Mutating a nanobody against a bacterial effector binding domain

The target is a bacterial transcription activator effector binding domain-containing protein from the Terrabacteria group: MVKLHNLRGIEISKFKAISSGEKTFEELFGKGGFSEWVEQHQRFIQNHIYEPVSFLWHEGDKETWGRGKNVLIYAVKDEVTPTDVKPYELIEFPGGLFLVGTGDETEGGDLNQTIDCMMSWIKQSDVFDYGDFPKSGMCNMPNPDGAFDQALGVSQQQVYLPLKYKEK

The starting binder is a 113-residue nanobody: QVQLQESGGGLVQAGGSLRLSCAASGNSRALPVMGWYRQAPGKEREFVAAIINSFLTEYADSVKGRFTISRDNAKNTVYLQMNSLKPEDTAVYYCASLEGDYWGQGTQVTVSS

In silico complex, binder last:
Amino acid sequence: MVKLHNLRGIEISKFKAISSGEKTFEELFGKGGFSEWVEQHQRFIQNHIYEPVSFLWHEGDKETWGRGKNVLIYAVKDEVTPTDVKPYELIEFPGGLFLVGTGDETEGGDLNQTIDCMMSWIKQSDVFDYGDFPKSGMCNMPNPDGAFDQALGVSQQQVYLPLKYKEK
Amino acid sequence: QVQLQESGGGLVQAGGSLRLSCAASGNSRALPVMGWYRQAPGKEREFVAAIINSFLTEYADSVKGRFTISRDNAKNTVYLQMNSLKPEDTAVYYCASLEGDYWGQGTQVTVSS
């Protein structure tokens, strides 16, 4: 069973982002890939000290999460244009209300287990429904690098599921 | 400097299973994206599976549903569980770090008819 930490609600403002589009891990993280491009163009990246919006994972839906293409986005500065980010795309992340949870992954850790636990929380809520969002949600790593995971003895991931208030 | 060491290869009958392990040592703090590749005789090395930390996974179409990649960060080890093996899976299997271009020495998997 995945252990959830720091379950909380947040409101994320809309932001302009560069999007990889749907890519494989090699296309995202390998030589000549999206992460290398972002590293070479850090001047475009909008960093938020207090919010984890500078590095997000995004799949098309929950059923494809972990099976196929991933979409990686980074918030960018207001002055960034579509030409600046070629061959990638500018998008507008719509923002909204999110449930945020940090899950511990142990042997064979699975993002789906963390998502399922959080979805069950939403389903049982008297206050919230799953929100209107074109994708199932987002994730990132809550810790700055793998050294923190190693020191903790577990891998951690942070999941963001859209929320909305139930109609009273 | 990171060293990657594979183990668990061997000879297995078609339909059988093997579990490969990849232990990382040395400067192991920053290997978030790990993967398995394979190379059959006379062919180019091909992607098999990759994992980000211990939760996001990706597979080549040829192995989906049969192979499972996993990771134990506490042991600094990546695994490849290979089920329903076919003769076409015969290859040298390499563990790799995608971001650091680190590679293991390879372990032979042979699947007989």

The nanobody initially sits against a target helix bearing Phe25, Glu26 and Phe29, while its CDR2 also reaches target Glu105, Leu111, Cys139 and Met141. Numbering is sequential along each chain, with no antibody scheme. All structures and binding outcomes here are computed, not measured. Each design is made from the baseline, meaning the best design so far.

1. Ser54Asn+Leu56Ile changes a CDR2 serine that touches target Glu105 and hydrogen-bonds to Ser155, and a leucine resting on target Leu111. The predicted consequence for binding is a large loss. No reliable pose emerges, so contacts cannot tell us which mutation is responsible.

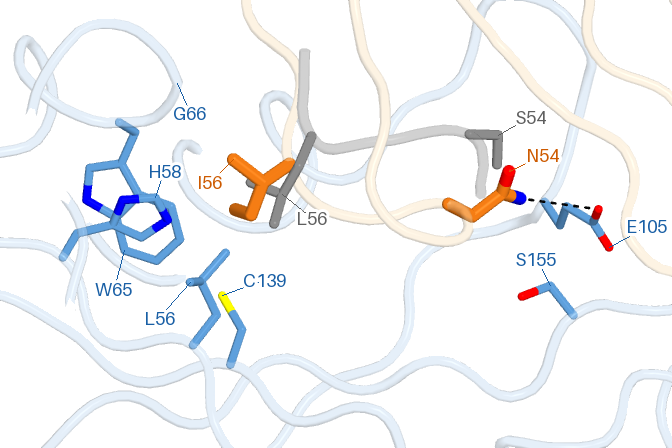
Ser54Asn+Leu56Ile near target His58, Trp65, Glu105 and Ser155, with old side chains gray, new ones orange and target residues blue. Throughout, dashed lines are the polar contacts of just the one model drawn; a bond that most other predictions lack is treated as absent in the text.

2. Ser54Thr adds a methyl group to that same serine beside target Glu105 and Ser155. Predicted affinity improves, making this the baseline. Thr54 now hydrogen-bonds to target Glu105, and binder Leu56 picks up target Phe25. The branched side chain may hold its hydroxyl in a better orientation for the carboxylate.

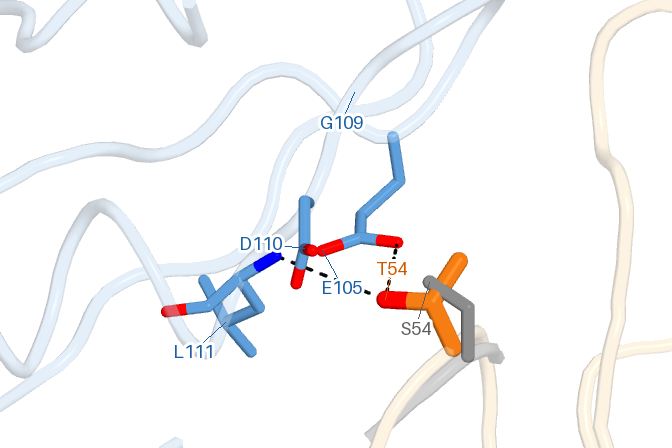
Ser54Thr near target Glu105 and Leu111, with the old binder overlaid on the new pose.

3. Ala50Thr+Ile52Asp+Thr54Gln alters CDR2, where Ala50 touches target Phe25, Ile52 touches Phe25 and Phe29, and Thr54 bonds to Glu105. With these mutations, binding would probably be compromised. The pose moves, Gln54 bonds to target His58 and Gln157, and binder Tyr37 loses target Glu26. Placing a charge against an aromatic face is one plausible cost.

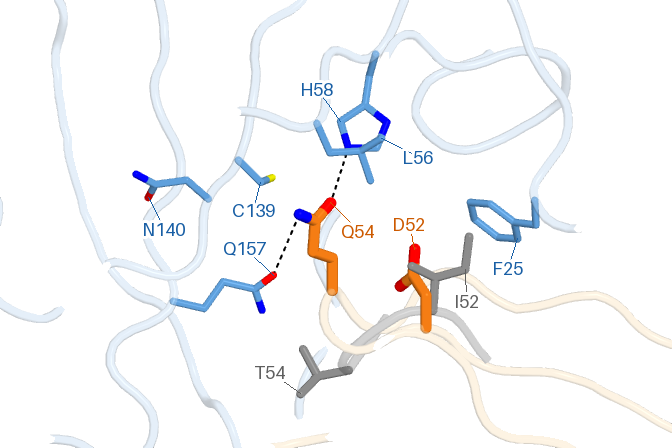
Ile52Asp+Thr54Gln near target Phe25, His58 and Gln157, with the old binder overlaid on the new pose.

4. Arg29Asn+Ala30Arg+Pro32Arg reworks CDR1, where Arg29 grazes target Gln150, Ala30 grazes Asp145 and Gly146, and Pro32 has no consistent partner. Should the binder carry all three, its affinity is predicted to rise, so they are kept. Asn29 settles on target Asp145, while both arginines only skim the surface. Binder Thr54 adds a backbone hydrogen bond to target Glu105, so some benefit may be indirect.

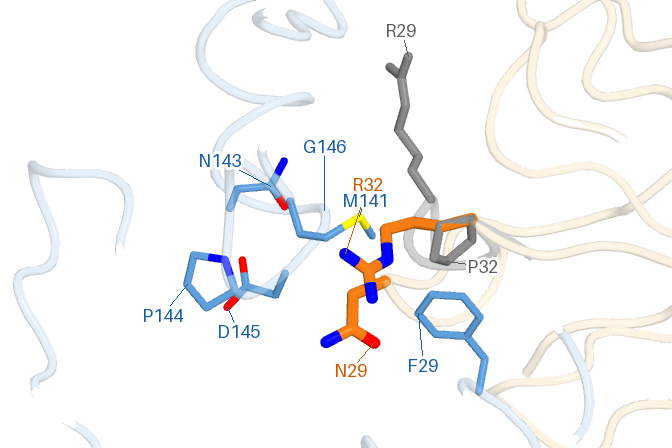
Arg29Asn+Pro32Arg near target Phe29, Met141 and Asp145, with the old binder overlaid on the new pose.

5. Ser28His+Asn53Gly+Phe55Trp+Glu99Ile spans all three loops. Ser28 has no lasting contact, Asn53 meets target Glu105 and Gln157, Phe55 lies against target Trp65, Glu105, Leu111 and Gln157, and Glu99 touches target Phe29. With these applied, modelled binding goes up, and all four enter the baseline. Trp55 extends to target His58, Ile115 and Cys139, His28 meets target Gly146, and Ile99 stays on Phe29. The larger indole probably fills this mostly hydrophobic pocket better, although its contribution is not isolated.

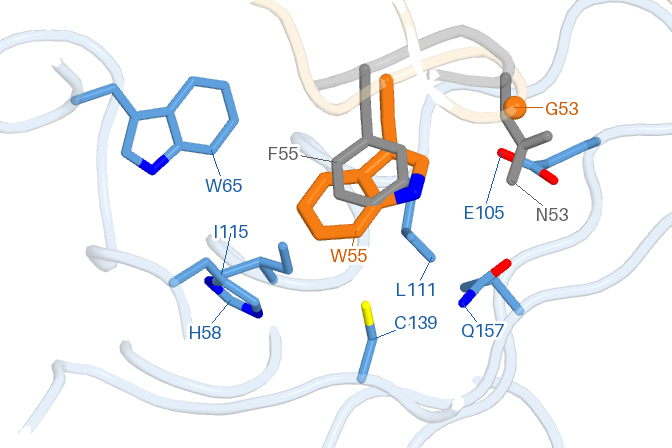
Asn53Gly+Phe55Trp among target His58, Trp65, Glu105, Leu111, Ile115 and Cys139.

6. Glu58Leu replaces a CDR2 glutamate that contacts target Thr24, Phe25 and Arg67 and hydrogen-bonds to the backbone of Phe25 and Gly68. The computed result is a large loss of binding, with no dependable pose. Leucine's side chain cannot accept hydrogen bonds, which suggests the carboxylate is an anchor.

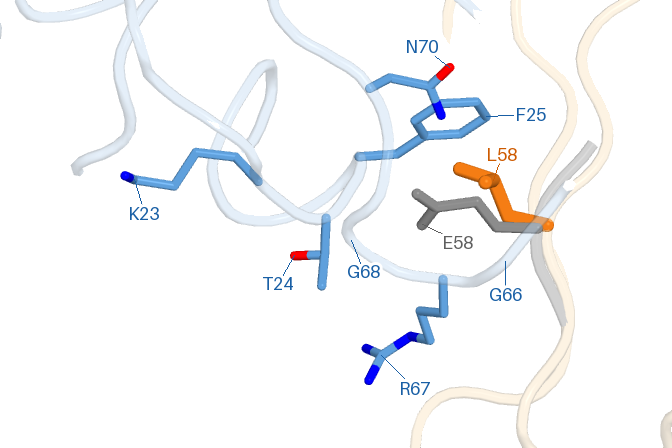
Glu58Leu overlaid on the earlier pose, near target Thr24, Phe25, Arg67 and Gly68.

7. Glu58Asp shortens the same glutamate between target Phe25 and Gly68 while keeping its charge. Predicted affinity is diminished versus the baseline. Asp58 holds the Phe25 backbone but misses target Gly68, Arg67 and Thr24, so reach appears to matter as well as chemistry.

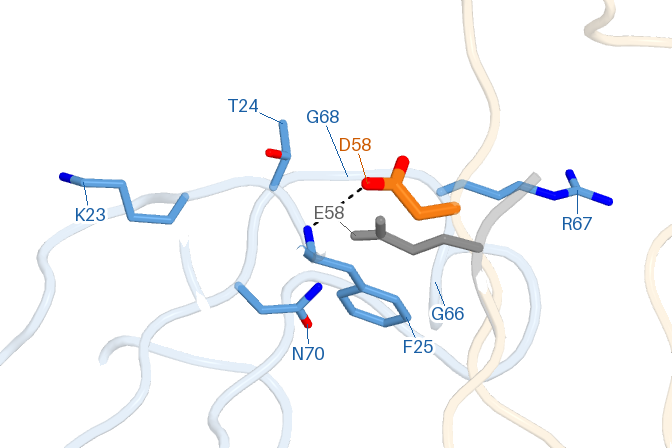
Glu58Asp beside target Thr24, Phe25, Arg67 and Gly68.

8. Leu56Ile+Leu98Phe changes two binder leucines, the first lying against target Phe25, Leu56, His58 and Trp65, the second, in CDR3, against target Phe25, Glu26 and Phe29. If both were made, binding would probably be badly compromised. Ile56 loses target His58 and Trp65, whereas Phe98 keeps its partners. Branching near the backbone may fit poorly at 56, though the bulkier Phe98 could also contribute.

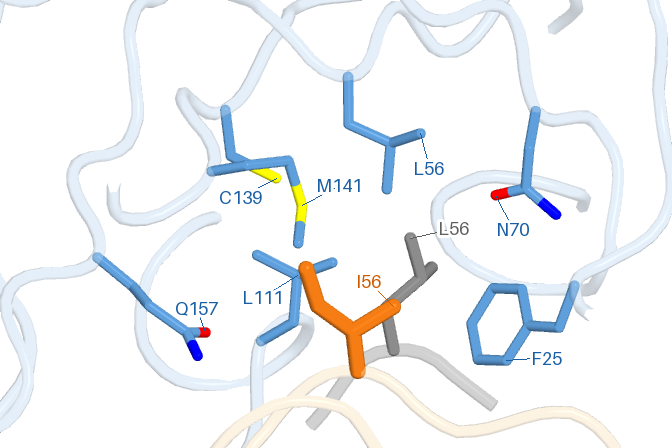
Leu56Ile near target Phe25, Leu56 and Leu111.

9. Asn29Arg+Arg32His returns to CDR1, where Asn29 brushes target Pro144, and Arg32 now rests on target Met141 and Pro142 and bonds to the Asn143 backbone. Should the binder carry this pair, its affinity is expected to fall. Arg29 engages target Pro144 and Asp145, but His32 lacks the backbone bond, perhaps because it is too short.

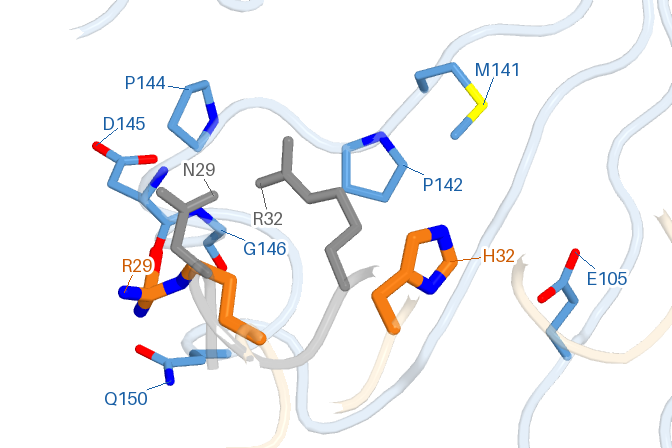
Asn29Arg+Arg32His beside target Met141, Pro142, Pro144 and Asp145.

10. Ile52His+Trp55Met+Tyr59Ser+Leu98Phe replaces the pocket tryptophan, a tyrosine grazing target Arg67, and two aliphatic residues on target Phe25 and Phe29. With this set applied, predicted binding goes down sharply. His52 and Phe98 keep their aromatic neighbours, but Met55 retains only target Leu111. An underfilled pocket is a likely cause, though the other mutations may share the blame.

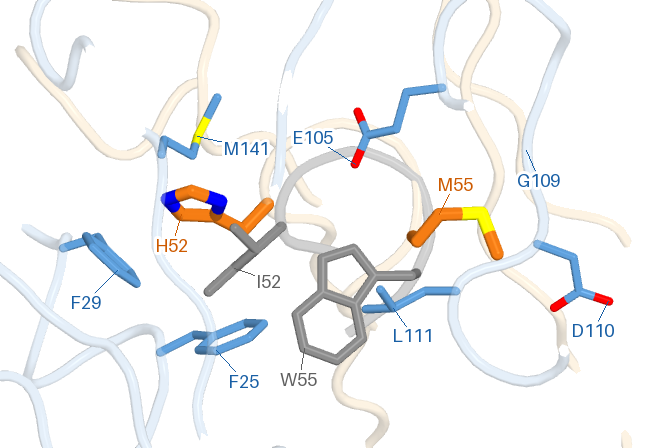
Ile52His+Trp55Met near target Phe25, Phe29, Leu111 and Met141.

11. Leu56Ile+Ile99Tyr+Asp101His changes the leucine between target Phe25 and Trp65, plus CDR3 residues touching target Phe29 and Lys31, respectively. The modelled effect on complex formation is a large loss. Tyr99 bonds to target Glu39 and His101 to the Lys31 backbone, but Ile56 misses Trp65, and binder positions 98 and 99 both leave Phe29. The new polar contacts apparently cannot repay the lost hydrophobic packing.

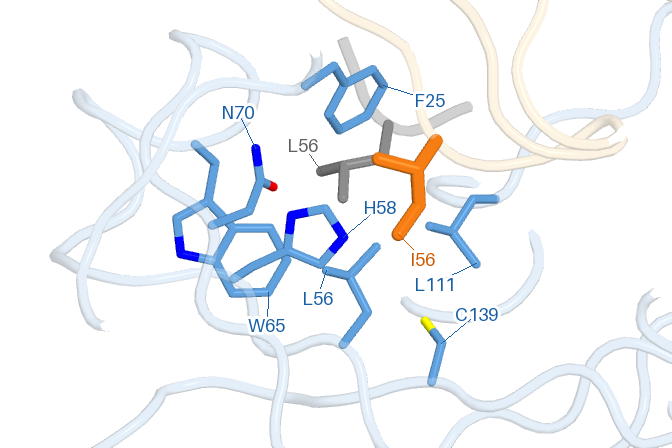
Leu56Ile among target Phe25, Leu56, His58 and Trp65.

12. Thr54Asp+Tyr59Phe replaces the threonine bonded to target Glu105 and the tyrosine at the edge of target Arg67. Predicted affinity is greatly diminished. Asp54 puts a negative charge beside Glu105, and Phe59 has no stable partner. Repulsion in place of hydrogen bonding is the simplest reading.

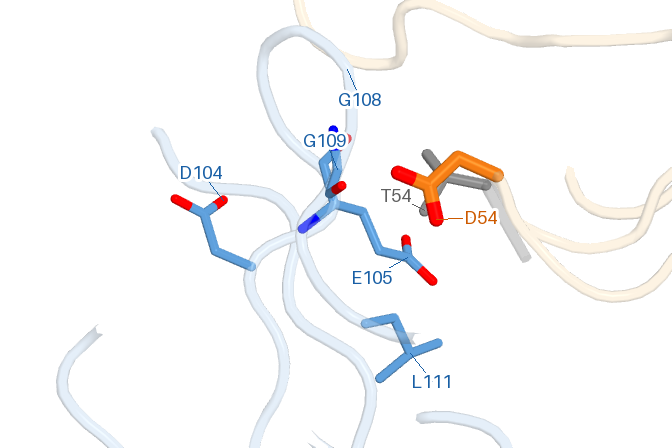
Thr54Asp near target Asp104, Glu105 and Leu111.

13. Trp55Tyr+Leu56Gln+Glu58Phe changes the CDR2 residues occupying the target's Leu111 pocket, covering Phe25 and Trp65, and bonding to the Phe25 and Gly68 backbone. If these were made, binding would probably suffer severely. The binder shifts, with Tyr55 and Gln56 finding hydrogen bonds to target Gln157, among others, while Phe58 merely touches Phe25. Losing the anchor and hydrophobic fit together likely outweighs those bonds.

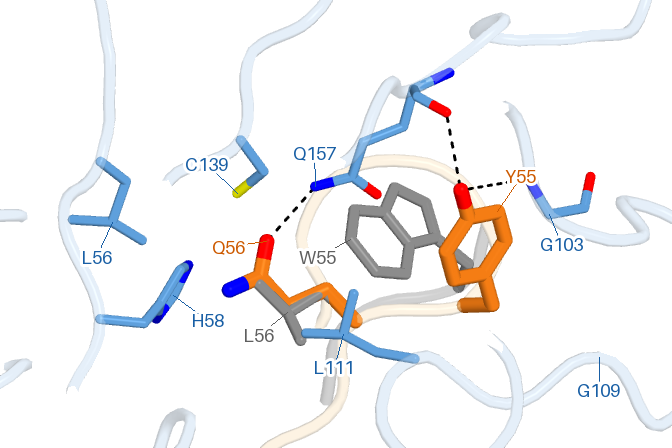
Trp55Tyr+Leu56Gln near target His58, Gly103, Leu111 and Gln157, with the old binder overlaid on the new pose.

14. His28Pro+Ile52Leu replaces a CDR1 histidine on target Gly146 and a CDR2 isoleucine on target Phe25 and Phe29. Should the binder carry both, its affinity is predicted to rise, and this becomes the baseline. Pro28 only brushes target Gln150, Leu52 keeps both rings, and binder Val33 gains Phe25. A subtly better fit or a stiffer CDR1 could be responsible, but the contacts do not settle it.

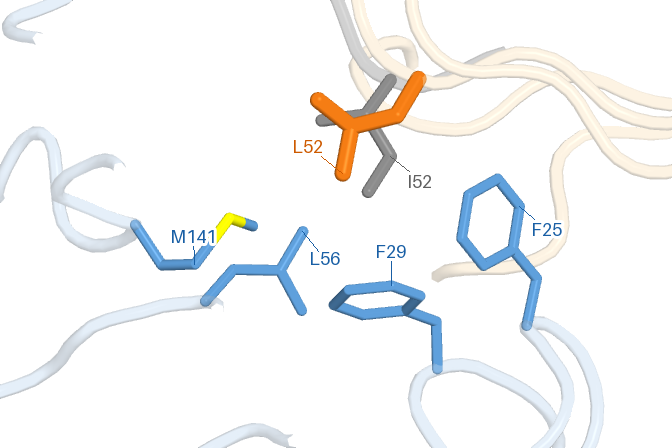
Ile52Leu beside target Phe25, Phe29, Leu56 and Met141.

15. Pro28Thr+Leu56Tyr changes that proline near target Gln150 and the leucine against target Phe25, His58 and Trp65. With both applied, computed binding goes down. Tyr56 bonds to target Asn70, but neither it nor binder Trp55 retains target His58. The larger ring may disturb the neighbouring packing.

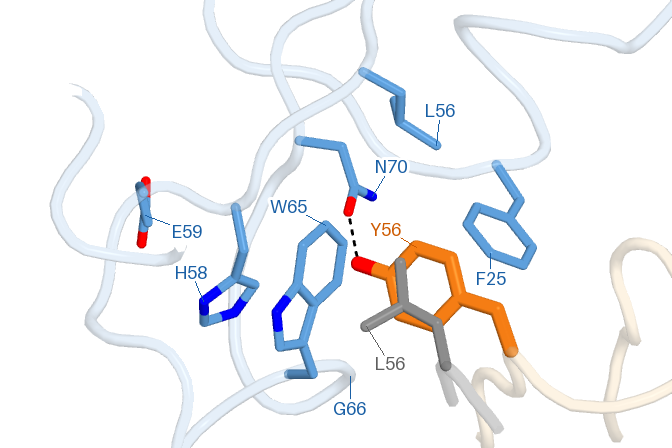
Leu56Tyr among target Phe25, His58, Trp65 and Asn70.

16. Gly53Leu adds a side chain where CDR2 only skims target Glu105. The predicted consequence is a large loss of binding. Leu53 contacts target Glu105 and Gln157, but binder Leu52 loses target Phe29 and binder Val33 loses target Phe25. The loop may need glycine's small size or backbone freedom to seat properly.

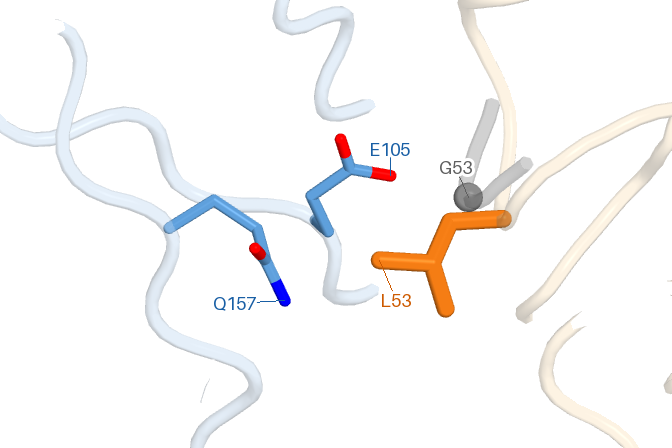
Gly53Leu beside target Glu105 and Gln157.

17. Glu58His+Tyr59Phe replaces the glutamate bridging target Phe25 and Gly68 and the tyrosine grazing target Arg67. Expected affinity drops far below the baseline. The pose changes, His58 touches only Phe25, and Phe59 makes no lasting contact. As with the other mutations at 58, lost hydrogen bonding to the target backbone is the likely problem.

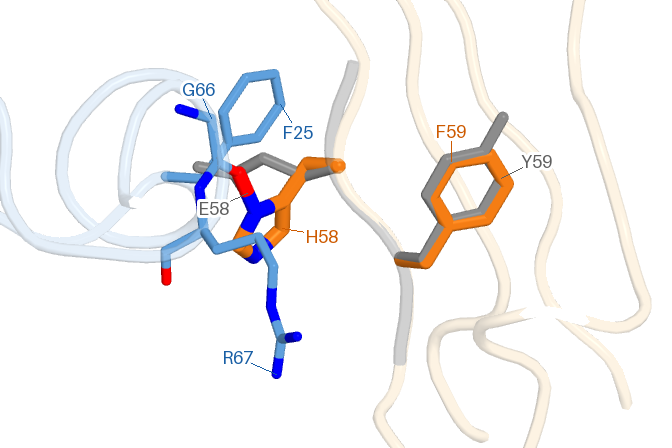
Glu58His+Tyr59Phe near target Phe25, Gly66 and Arg67, with the old binder overlaid on the new pose.

18. Leu98Lys puts a charge where CDR3 rests on target Phe25 and Glu26. If it were made, binding would probably be much weaker. The binder shifts, and Lys98 only grazes target Phe29, Gly30 and Lys31, forming no salt bridge with Glu26. This spot seems to need hydrophobic packing despite the nearby acid.

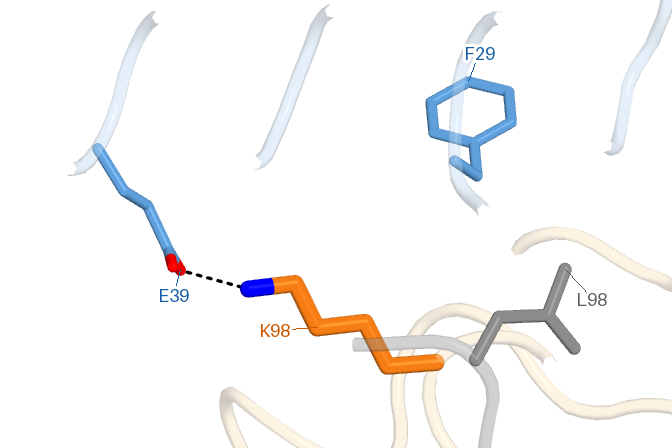
Leu98Lys with target Phe29 and Glu39, the old binder overlaid on the new pose.

The best overall is design 14, which has a confidently modelled interface and is predicted to bind far better than the start. It carries Ser28Pro+Arg29Asn+Ala30Arg+Pro32Arg+Ile52Leu+Asn53Gly+Ser54Thr+Phe55Trp+Glu99Ile.

Its sequence is: QVQLQESGGGLVQAGGSLRLSCAASGNPNRLRVMGWYRQAPGKEREFVAAILGTWLTEYADSVKGRFTISRDNAKNTVYLQMNSLKPEDTAVYYCASLIGDYWGQGTQVTVSS

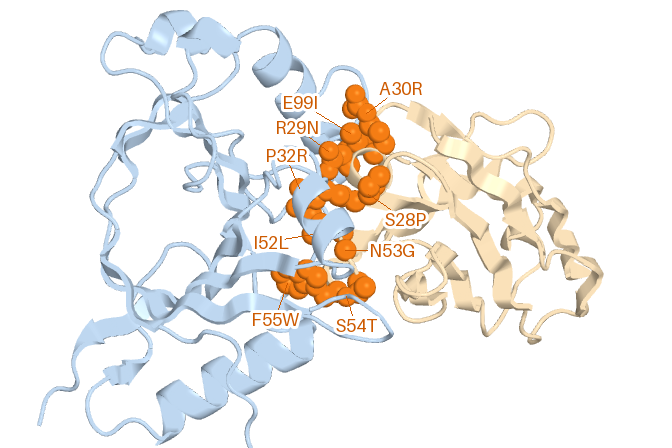
The final complex, with the target pale blue, the binder pale orange and side chains that differ from the start as orange spheres.

For this target, the predictions favor a hydrophobic interface centred on CDR2 and held by well-placed hydrogen bonds. Binder Val33, Leu52 and Leu98 provide aliphatic cover for the target's Phe25 and Phe29 patch. Tryptophan suits binder position 55, in the pocket lined by target Trp65, Leu111, Ile115 and Cys139, with leucine beside it at 56. The favored polar residues are glutamate at 58, long enough to reach the backbone of target Phe25 and Gly68, and threonine at 54 for target Glu105. Framework Tyr37 also bonds to target Glu26, though it is never varied.

The predictions argue against shortening or neutralizing binder Glu58, adding bulk at 53, or placing lysine at 98. On evidence from combined mutations only, they also disfavor acids at 52 or 54, smaller residues at 55, and isoleucine, glutamine or tyrosine at 56. Extra hydrogen bonds are not expected to help when they cost the packing at the centre of the site.